# Mutational analysis of an antibody Fv modelled against an ABM domain-containing protein

The target was an ABM domain-containing protein from Rhodobacterales.

Target sequence: MFVVTVTFTLKPGKRSAFLPLMVENASTSLRGEPGCQQFDVCLGDDPETVFLYEVYDDSMAFSAHLESAHFQSFDTAVADMIATKVVHQYSEVIR

Starting Fv: VH: DVQLQESGPSLVKPSQTLSLTCSVTGDSKTSKYRSWIRKFPGNRLEYMGYVGRSGRPYYNPSLKSRISITRDTSKNQYYLDLNSVTTEDTATYYCANGLGTYWGQGTLVTVSA VL: DIVLTQSPATLSVTPGNSVSLSCRASQSVYTSVHWYQQKSHESPRLLIKYASLRESGIPSRFSGSGSGTDFTLSINSVETEDFGMYFCQQPVTWPSTFGGGTKLEIK

Co-folded model of the target and the binder:
């Protein structure tokens, strides 16, 4: 298993525009990527923060996600909405 | 700002290889994906393919046996080769950033004997 | 491949009036439709992304709506600079595909 977490801090007022695009990218990944096991879009109390919890078969499956047409479209479309993006990757998962 | 500019021959003979270059200039924080799109006479658009972050190409299945997309990252250039052209390949060829979000100026290529 | 059907092929309008352009997909593309404008001798310009999100710098008279298979680009109070070709695109199901276009012309 290969886990990826992403924390977005969005520019002020951008969550309402960002969130539908993020949810569509997550849904498209789950439907279209054989190696994408889980893709959760998580919201807390901070209106400017969106957290992702992603599970892939392995690091190559995550690379396939990053190379996909739907990710390219999403990444390009939201670039101007993001203040910061923090990505962590985990190759060992204890269950 | 990022600028994309296509270059190459404006006339190619049938059965030859059409070769175009996309030169990318400007400082950009945006997507490093580059794609080729063509517009036929009569306003039909076709997405030909793109090159991803690793340099791996992705081709429209309708062109897969004829198309090659490559890059030279040191020159910030992206290349299209289309083999065995016919008059039906006459079109305006665009390079683009992202999946067609931003477009170059376009170059008309005529395939004629 | 996903087929996008744009209608009408040509739309004649007097400046100041409002119009709607249709794009229909052969299968659901959810909200993943982009709209482009192309004027004579220019490259396409992105207007609307993901059905309804207006690109930065695009006038508020342009708006988009729809989901699933039926999408609409609306232009409120058409201006003379708006005449030209309009294309829809689905950018997410490979291969990416475009509609046949709608020509917006002066009546």
């Amino acid at each position: 298993m290969f886990v990826v977490t992403v924390t977005f801090t969005l520019k002020p007022g951008k969550r309402s525009a960002f969130l539908p695009l993020m949810v569509e990218n997550a849904s498209t990944s789950l439907r279209g990527e054989p190696g994408c096991q889980q893709f959760d879009v998580c919201l807390g109390d901070d209106p400017e923060t969106v957290f992702l919890y992603e599970v892939y078969d392995d690091s190559m499956a995550f690379s396939a996600h990053l190379e996909s047409a739907h990710f390219q479209s999403f990444d390009t479309a939201v670039a101007d909405m993001i203040a910061t993006k923090v990505v962590h990757q985990y190759s060992e998962v204890i269950r | 700002d990022v600028q994309l500019q296509e270059s190459g021959p404006s006339l190619v003979k049938p059965s030859q290889t059409l070769s175009l270059t996309c030169s990318v200039t400007g400082d950009s924080k945006t997507s490093k994906y580059r794609s080729w799109i063509r517009k036929f006479p009569g306003n039909r658009l076709e997405y030909m393919g793109y090159v991803g972050r690793s340099g791996r190409p992705y081709y429209n299945p309708s062109l897969k046996s004829r198309i090659s997309i490559t890059r030279d990252t040191s020159k910030n250039q992206y290349y299209l080769d289309l083999n065995s052209v016919t008059t039906e390949d006459t079109a305006t060829y665009y390079c683009a950033n992202g999946l067609g979000t931003y477009w170059g100026q376009g170059t008309l290529v005529t395939v004629s004997a | 491949d996903i087929v996008l059907t744009q209608s009408p092929a040509t739309l004649s309008v007097t400046p100041g009036n409002s119009v709607s352009l249709s794009c229909r997909a052969s299968q659901s593309v959810y909200t993943s439709v982009h709209w482009y404008q192309q004027k004579s001798h220019e490259s396409p310009r992105l207007l609307i992304k993901y059905a309804s999100l207006r690109e930065s710098g695009i006038p508020s008279r342009f708006s988009g709506s729809g989901s699933g298979t039926d999408f609409t680009l609306s232009i409120n109070s058409v201006e003379t600079e708006d005449f030209g070709m309009y294309f829809c695109q689905q950018p997410v199901t490979w291969p990416s595909t475009f509609g046949g276009g709608t020509k917006l012309e002066i009546k």

All structures and binding outcomes described here were predicted computationally rather than measured.

## CDR-H1, CDR-H3 and the light-chain loops

In round 1, VH S31N/L99S was a large setback for predicted binding. (Each chain is numbered sequentially, and residues without a VH or VL label belong to the target.) VH L99 had rested against A69 and Q72, while VH S31 only grazed T76. The variant could not be placed reliably on the target. Loss of the leucine's nonpolar bulk was a plausible cause, although neither mutation was tested alone.

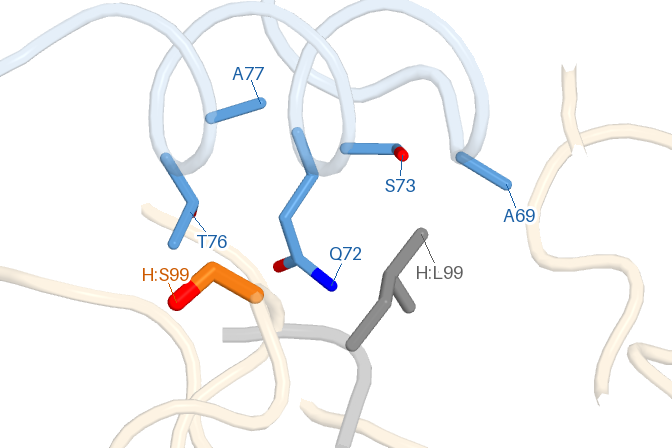
VH L99S is overlaid on the earlier pose near A69, Q72 and T76, with the old side chain gray, the new one orange and target residues blue. Each close-up shows one of several predicted models, with close polar atoms joined by dashes; the description keeps to bonds found in a majority of the models.

Round 2 tested VL S32L, which was notable for severely impairing modelled binding. The serine had hydrogen-bonded to E24 through both its backbone and its side chain, and no dependable complex emerged with leucine. This helical glutamate probably favored a small hydrogen-bond donor beside its carboxylate.

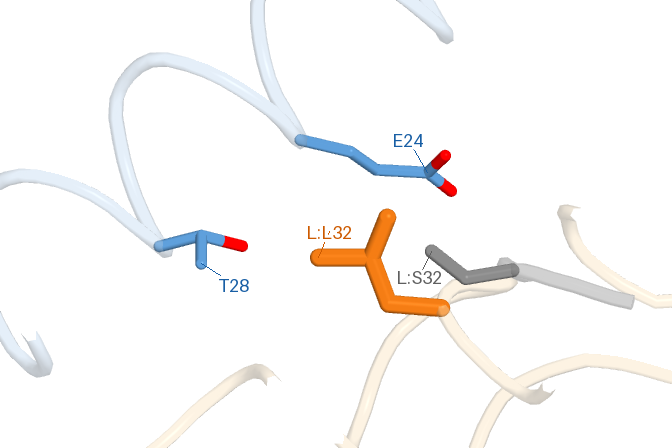
VL S32L is shown beside E24 and T28.

In round 3, the computed affinity with VH L99R and VL V92H fell far below that of the current lead, still the starting Fv. VH L99 had contacted A69 and Q72, and VL V92 had lain against H70. Both aliphatic side chains became larger and more polar, but without a credible binding mode the loss could not be traced to either.

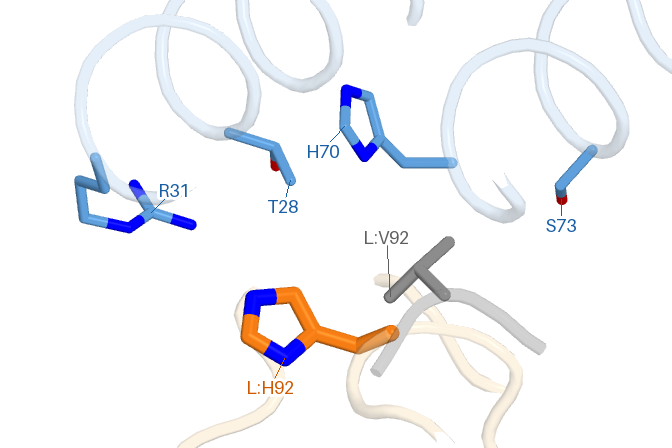
VL V92H is overlaid on the earlier pose near T28, R31, H70 and S73.

In the presence of VL T31V/S32K, in round 4, predicted binding appeared greatly diminished. Both original residues had hydrogen-bonded to E24, and the mutations removed both hydroxyl groups. Lysine can in principle pair with glutamate, yet no well-defined complex resulted, suggesting that an opposite charge was not enough here.

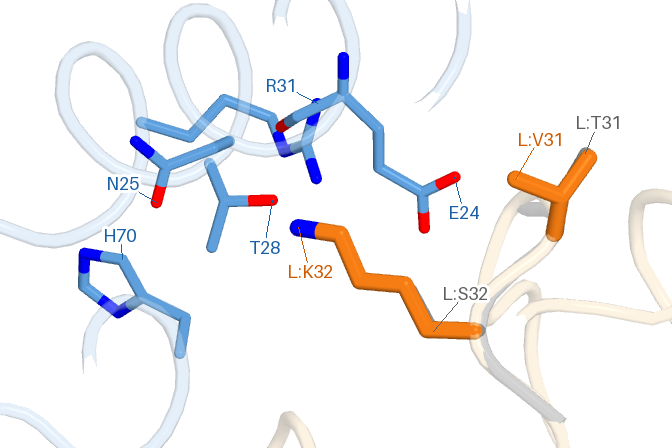
VL T31V/S32K is overlaid on the earlier pose near E24, N25 and T28.

## CDR-H2, CDR-L1 and CDR-L3

Introduced together in round 5, VH S54F and VL T31I improved predicted binding, and both were carried forward. VH F54 exchanged the serine's hydrogen bond to E67 for packing against S63, L66 and E67. VL I31 likewise gave up hydrogen bonds to E24 and settled against P20 and E24. Nearby, VL Y30 gained contact with E24, while VL S32 kept only its side-chain bond to it. Covering more helical surface may have outweighed the lost hydrogen bonds, but the share of each mutation was unresolved.

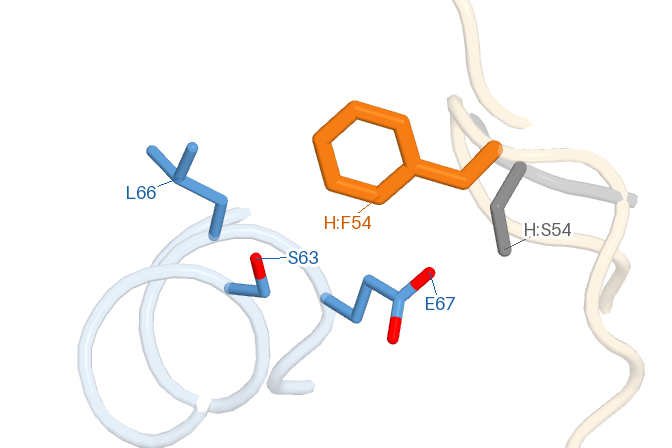
VH S54F is shown with S63, L66 and E67.

VL V92E, in round 6, was of interest because it sharply weakened modelled binding. The valine had leaned on H70, whereas the glutamate variant had no reliable placement. A longer, charged side chain may have been costly to desolvate at this site.

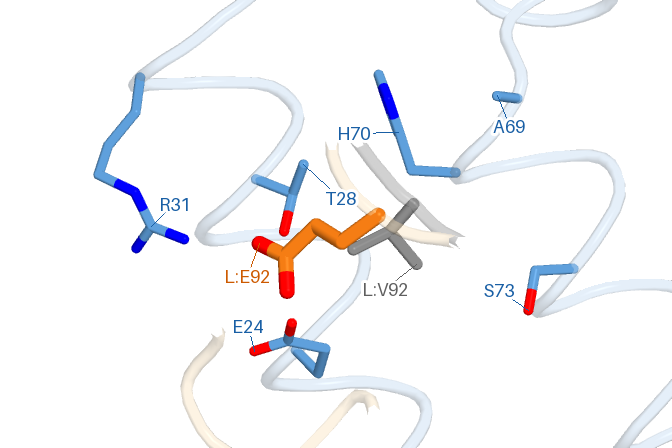
VL V92E is overlaid on the earlier pose near E24, R31 and H70.

In round 7, the expected affinity conferred by VL I31M/V92W trailed that of the current lead by a wide margin. VL I31 had covered P20 and E24, and VL V92 had met H70. Tryptophan may have been too bulky, but the variant's geometry was uncertain and the methionine could also have contributed.

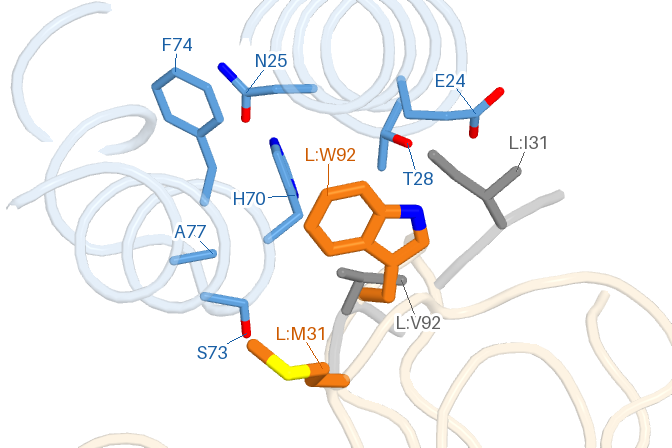
VL I31M/V92W is shown with E24, T28, H70 and S73.

With VL P91S, in round 8, computed binding appeared enhanced, and the mutation joined the current lead. The proline had pressed against S73, whereas serine only brushed H70 and S73. Elsewhere, VH Y47 gained a hydrogen bond to Q72, and VH Y50 gained contact with A69. VL Y30 lost contact with E24, VL V92 lost contact with H70, and VL Y50 lost its hydrogen bond to S73. Removing the rigid proline ring may have let the Fv settle in a way that favored the VH contacts.

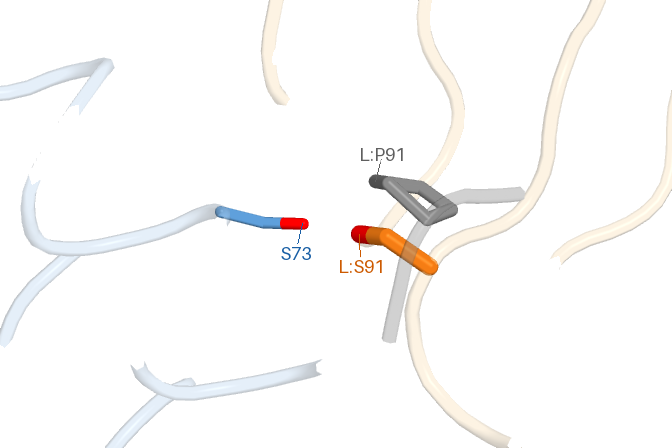
VL P91S is shown next to S73.

Introduced in round 9, VH Y58E was a major setback for predicted binding. In the current lead, the tyrosine both lay against E67 and hydrogen-bonded to it; the variant gave no trustworthy complex. Replacing the ring with a carboxylate probably cost packing and brought like charges together.

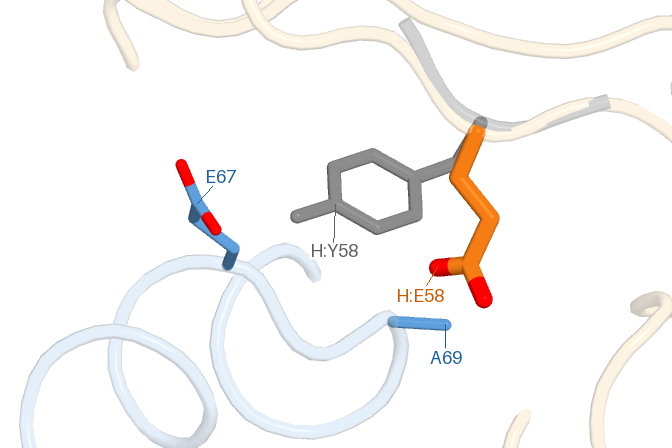
VH Y58E is overlaid on the earlier pose near E67 and A69.

Round 10 examined VH R56F, which strongly impaired modelled binding. The arginine had lain along E67 and formed a salt bridge with it. Phenylalanine offered neither charge nor hydrogen-bond donors, and no clear binding mode was found. A flexible, polar side chain seemed better suited to this position.

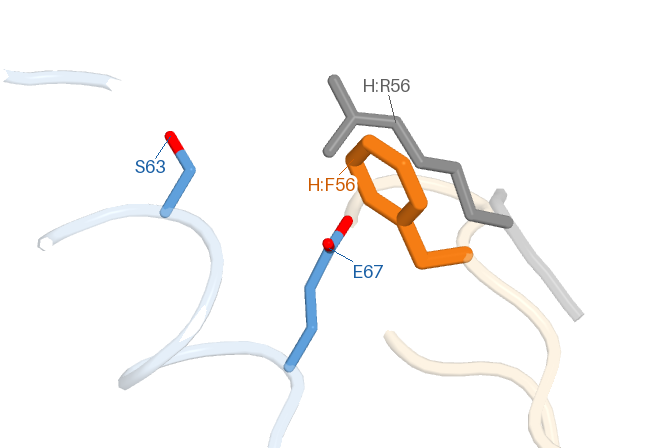
VH R56F is overlaid on the earlier pose near S63 and E67.

## CDR-H3, the VL framework and the CDR1 loops

In round 11, the predicted affinity with VH L99M and VL I31L trailed that of the current lead. VH L99 by then contacted S73, T76 and A77, and methionine preserved all three contacts. VL L31 made a backbone hydrogen bond to E24 but lost the isoleucine's packing against P20 and E24, while VL S91 gained a hydrogen bond to S73. The lost packing was one possible explanation, though a cost from the more flexible methionine could not be excluded.

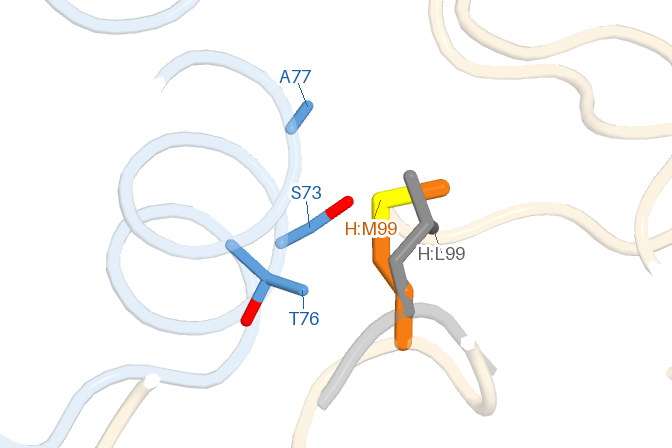
VH L99M is shown with S73, T76 and A77.

In the presence of VL K49Q, in round 12, computed binding appeared diminished. This framework lysine had touched A77 and donated a hydrogen bond to its backbone. Glutamine kept the contact but not the bond, perhaps because of its shorter reach. VL Y50 regained its hydrogen bond to S73, but VH Y47 lost its bond to Q72, and packing was lost between VH Y50 and Q72 and between VH L99 and T76.

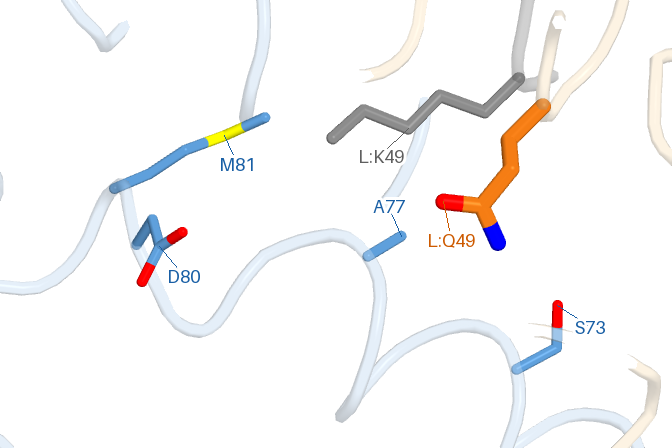
VL K49Q is shown with S73, A77, D80 and M81.

Introduced in round 13, VH K29I and VL S32L greatly reduced predicted binding. VH K29 had made no persistent target contact, whereas VL S32 still hydrogen-bonded to E24. The variant could not be positioned with confidence. Because VL S32L alone had behaved similarly in round 2, it was the likelier cause.

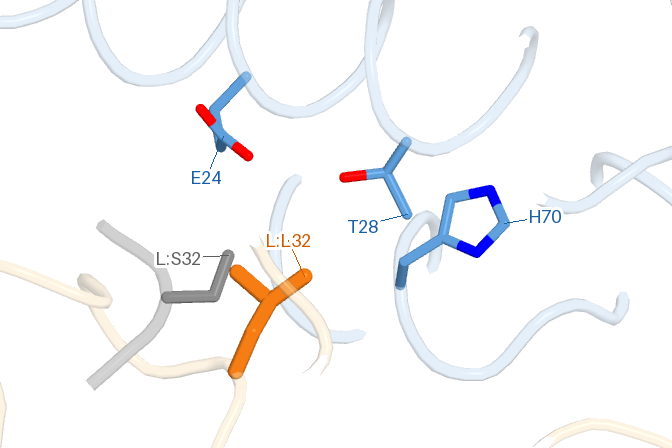
VL S32L is shown with E24, T28 and H70.

## CDR-L3 and CDR-L2

VL S96L, in round 14, merited attention because it greatly improved modelled binding, and it was retained. The serine had made no lasting contact with the target, while leucine reached A69. Covering the alanine's methyl group with a nonpolar side chain probably accounted for the gain. It came despite the loss of the salt bridge from VH R56 to E67 and of packing between VL Y50 and S73.

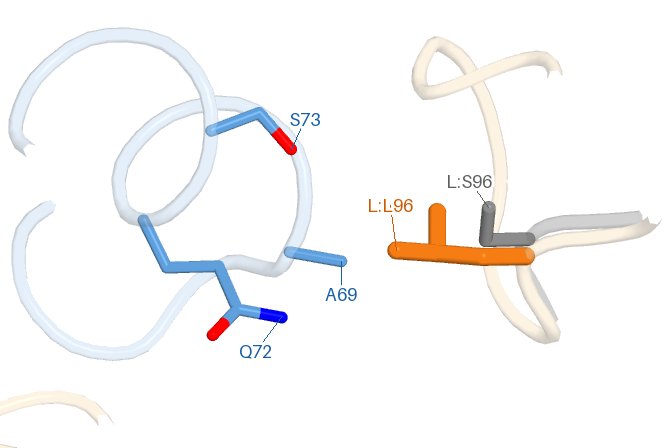
VL S96L is shown with A69, Q72 and S73.

In round 15, the expected affinity conferred by VL L53M fell below that of the current lead. Methionine contacted A17 and L21, as leucine had. VH R56 recovered its salt bridge with E67, and VL Y50 lost its packing against F74. The contacts at the mutated site did not explain the decline.

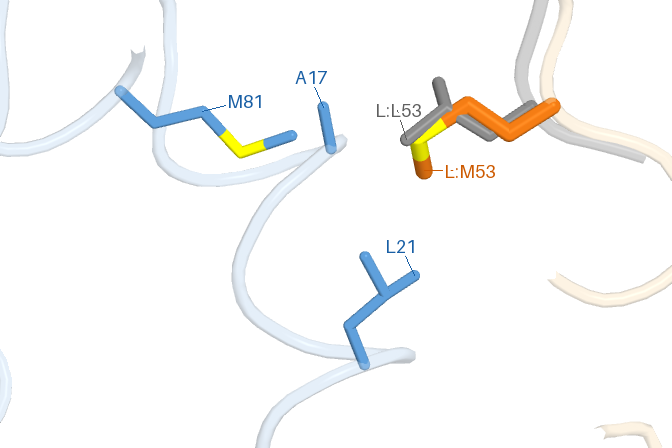
VL L53M is shown with A17, L21 and M81.

## The interface as a whole

The best design combined VH S54F with VL T31I/P91S/S96L. It had a confidently modelled interface and was predicted to bind far better than the starting Fv.

Final Fv: VH: DVQLQESGPSLVKPSQTLSLTCSVTGDSKTSKYRSWIRKFPGNRLEYMGYVGRFGRPYYNPSLKSRISITRDTSKNQYYLDLNSVTTEDTATYYCANGLGTYWGQGTLVTVSA VL: DIVLTQSPATLSVTPGNSVSLSCRASQSVYISVHWYQQKSHESPRLLIKYASLRESGIPSRFSGSGSGTDFTLSINSVETEDFGMYFCQQSVTWPLTFGGGTKLEIK

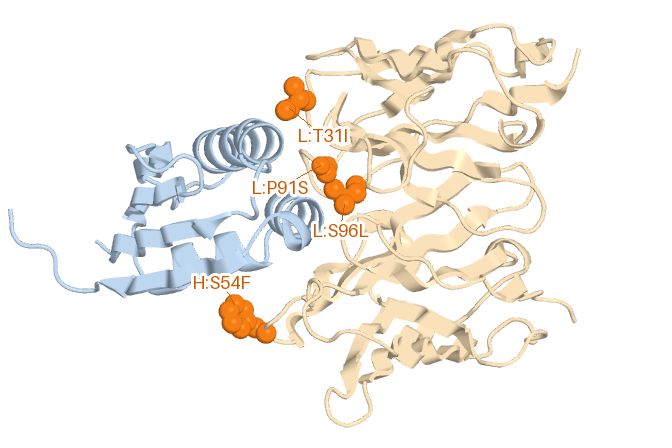
The final complex is shown with the target pale blue, the binder pale orange and the side chains that differ from the start as orange spheres.

Along the target's L66–A77 stretch, the predictions favored aromatic and aliphatic packing supported by hydrogen bonds to the target backbone. VH Y33, VH Y50, VL K49 and VL Y50 supplied those bonds, and VH Y47 bonded to Q72. Leucine at VL 96 covered A69 alongside VL W94, while VH L99 spanned S73, T76 and A77. Around E67, the preferred residues were tyrosine at VH 58 and arginine at VH 56, although the arginine's salt bridge was dispensable. Serine was preferred to proline at VL 91.

On the helix bearing E24, the predictions favored a small hydrogen-bond donor at VL 32 and leucine at VL 53, against A17 and L21. Isoleucine at VL 31 and phenylalanine at VH 54 were beneficial as a pair.

The predictions argued against leucine at VL 32, glutamate at VH 58 or VL 92, phenylalanine at VH 56, glutamine at VL 49 and methionine at VL 53. Replacements of VH L99 were also disfavored, but were only tested alongside other mutations.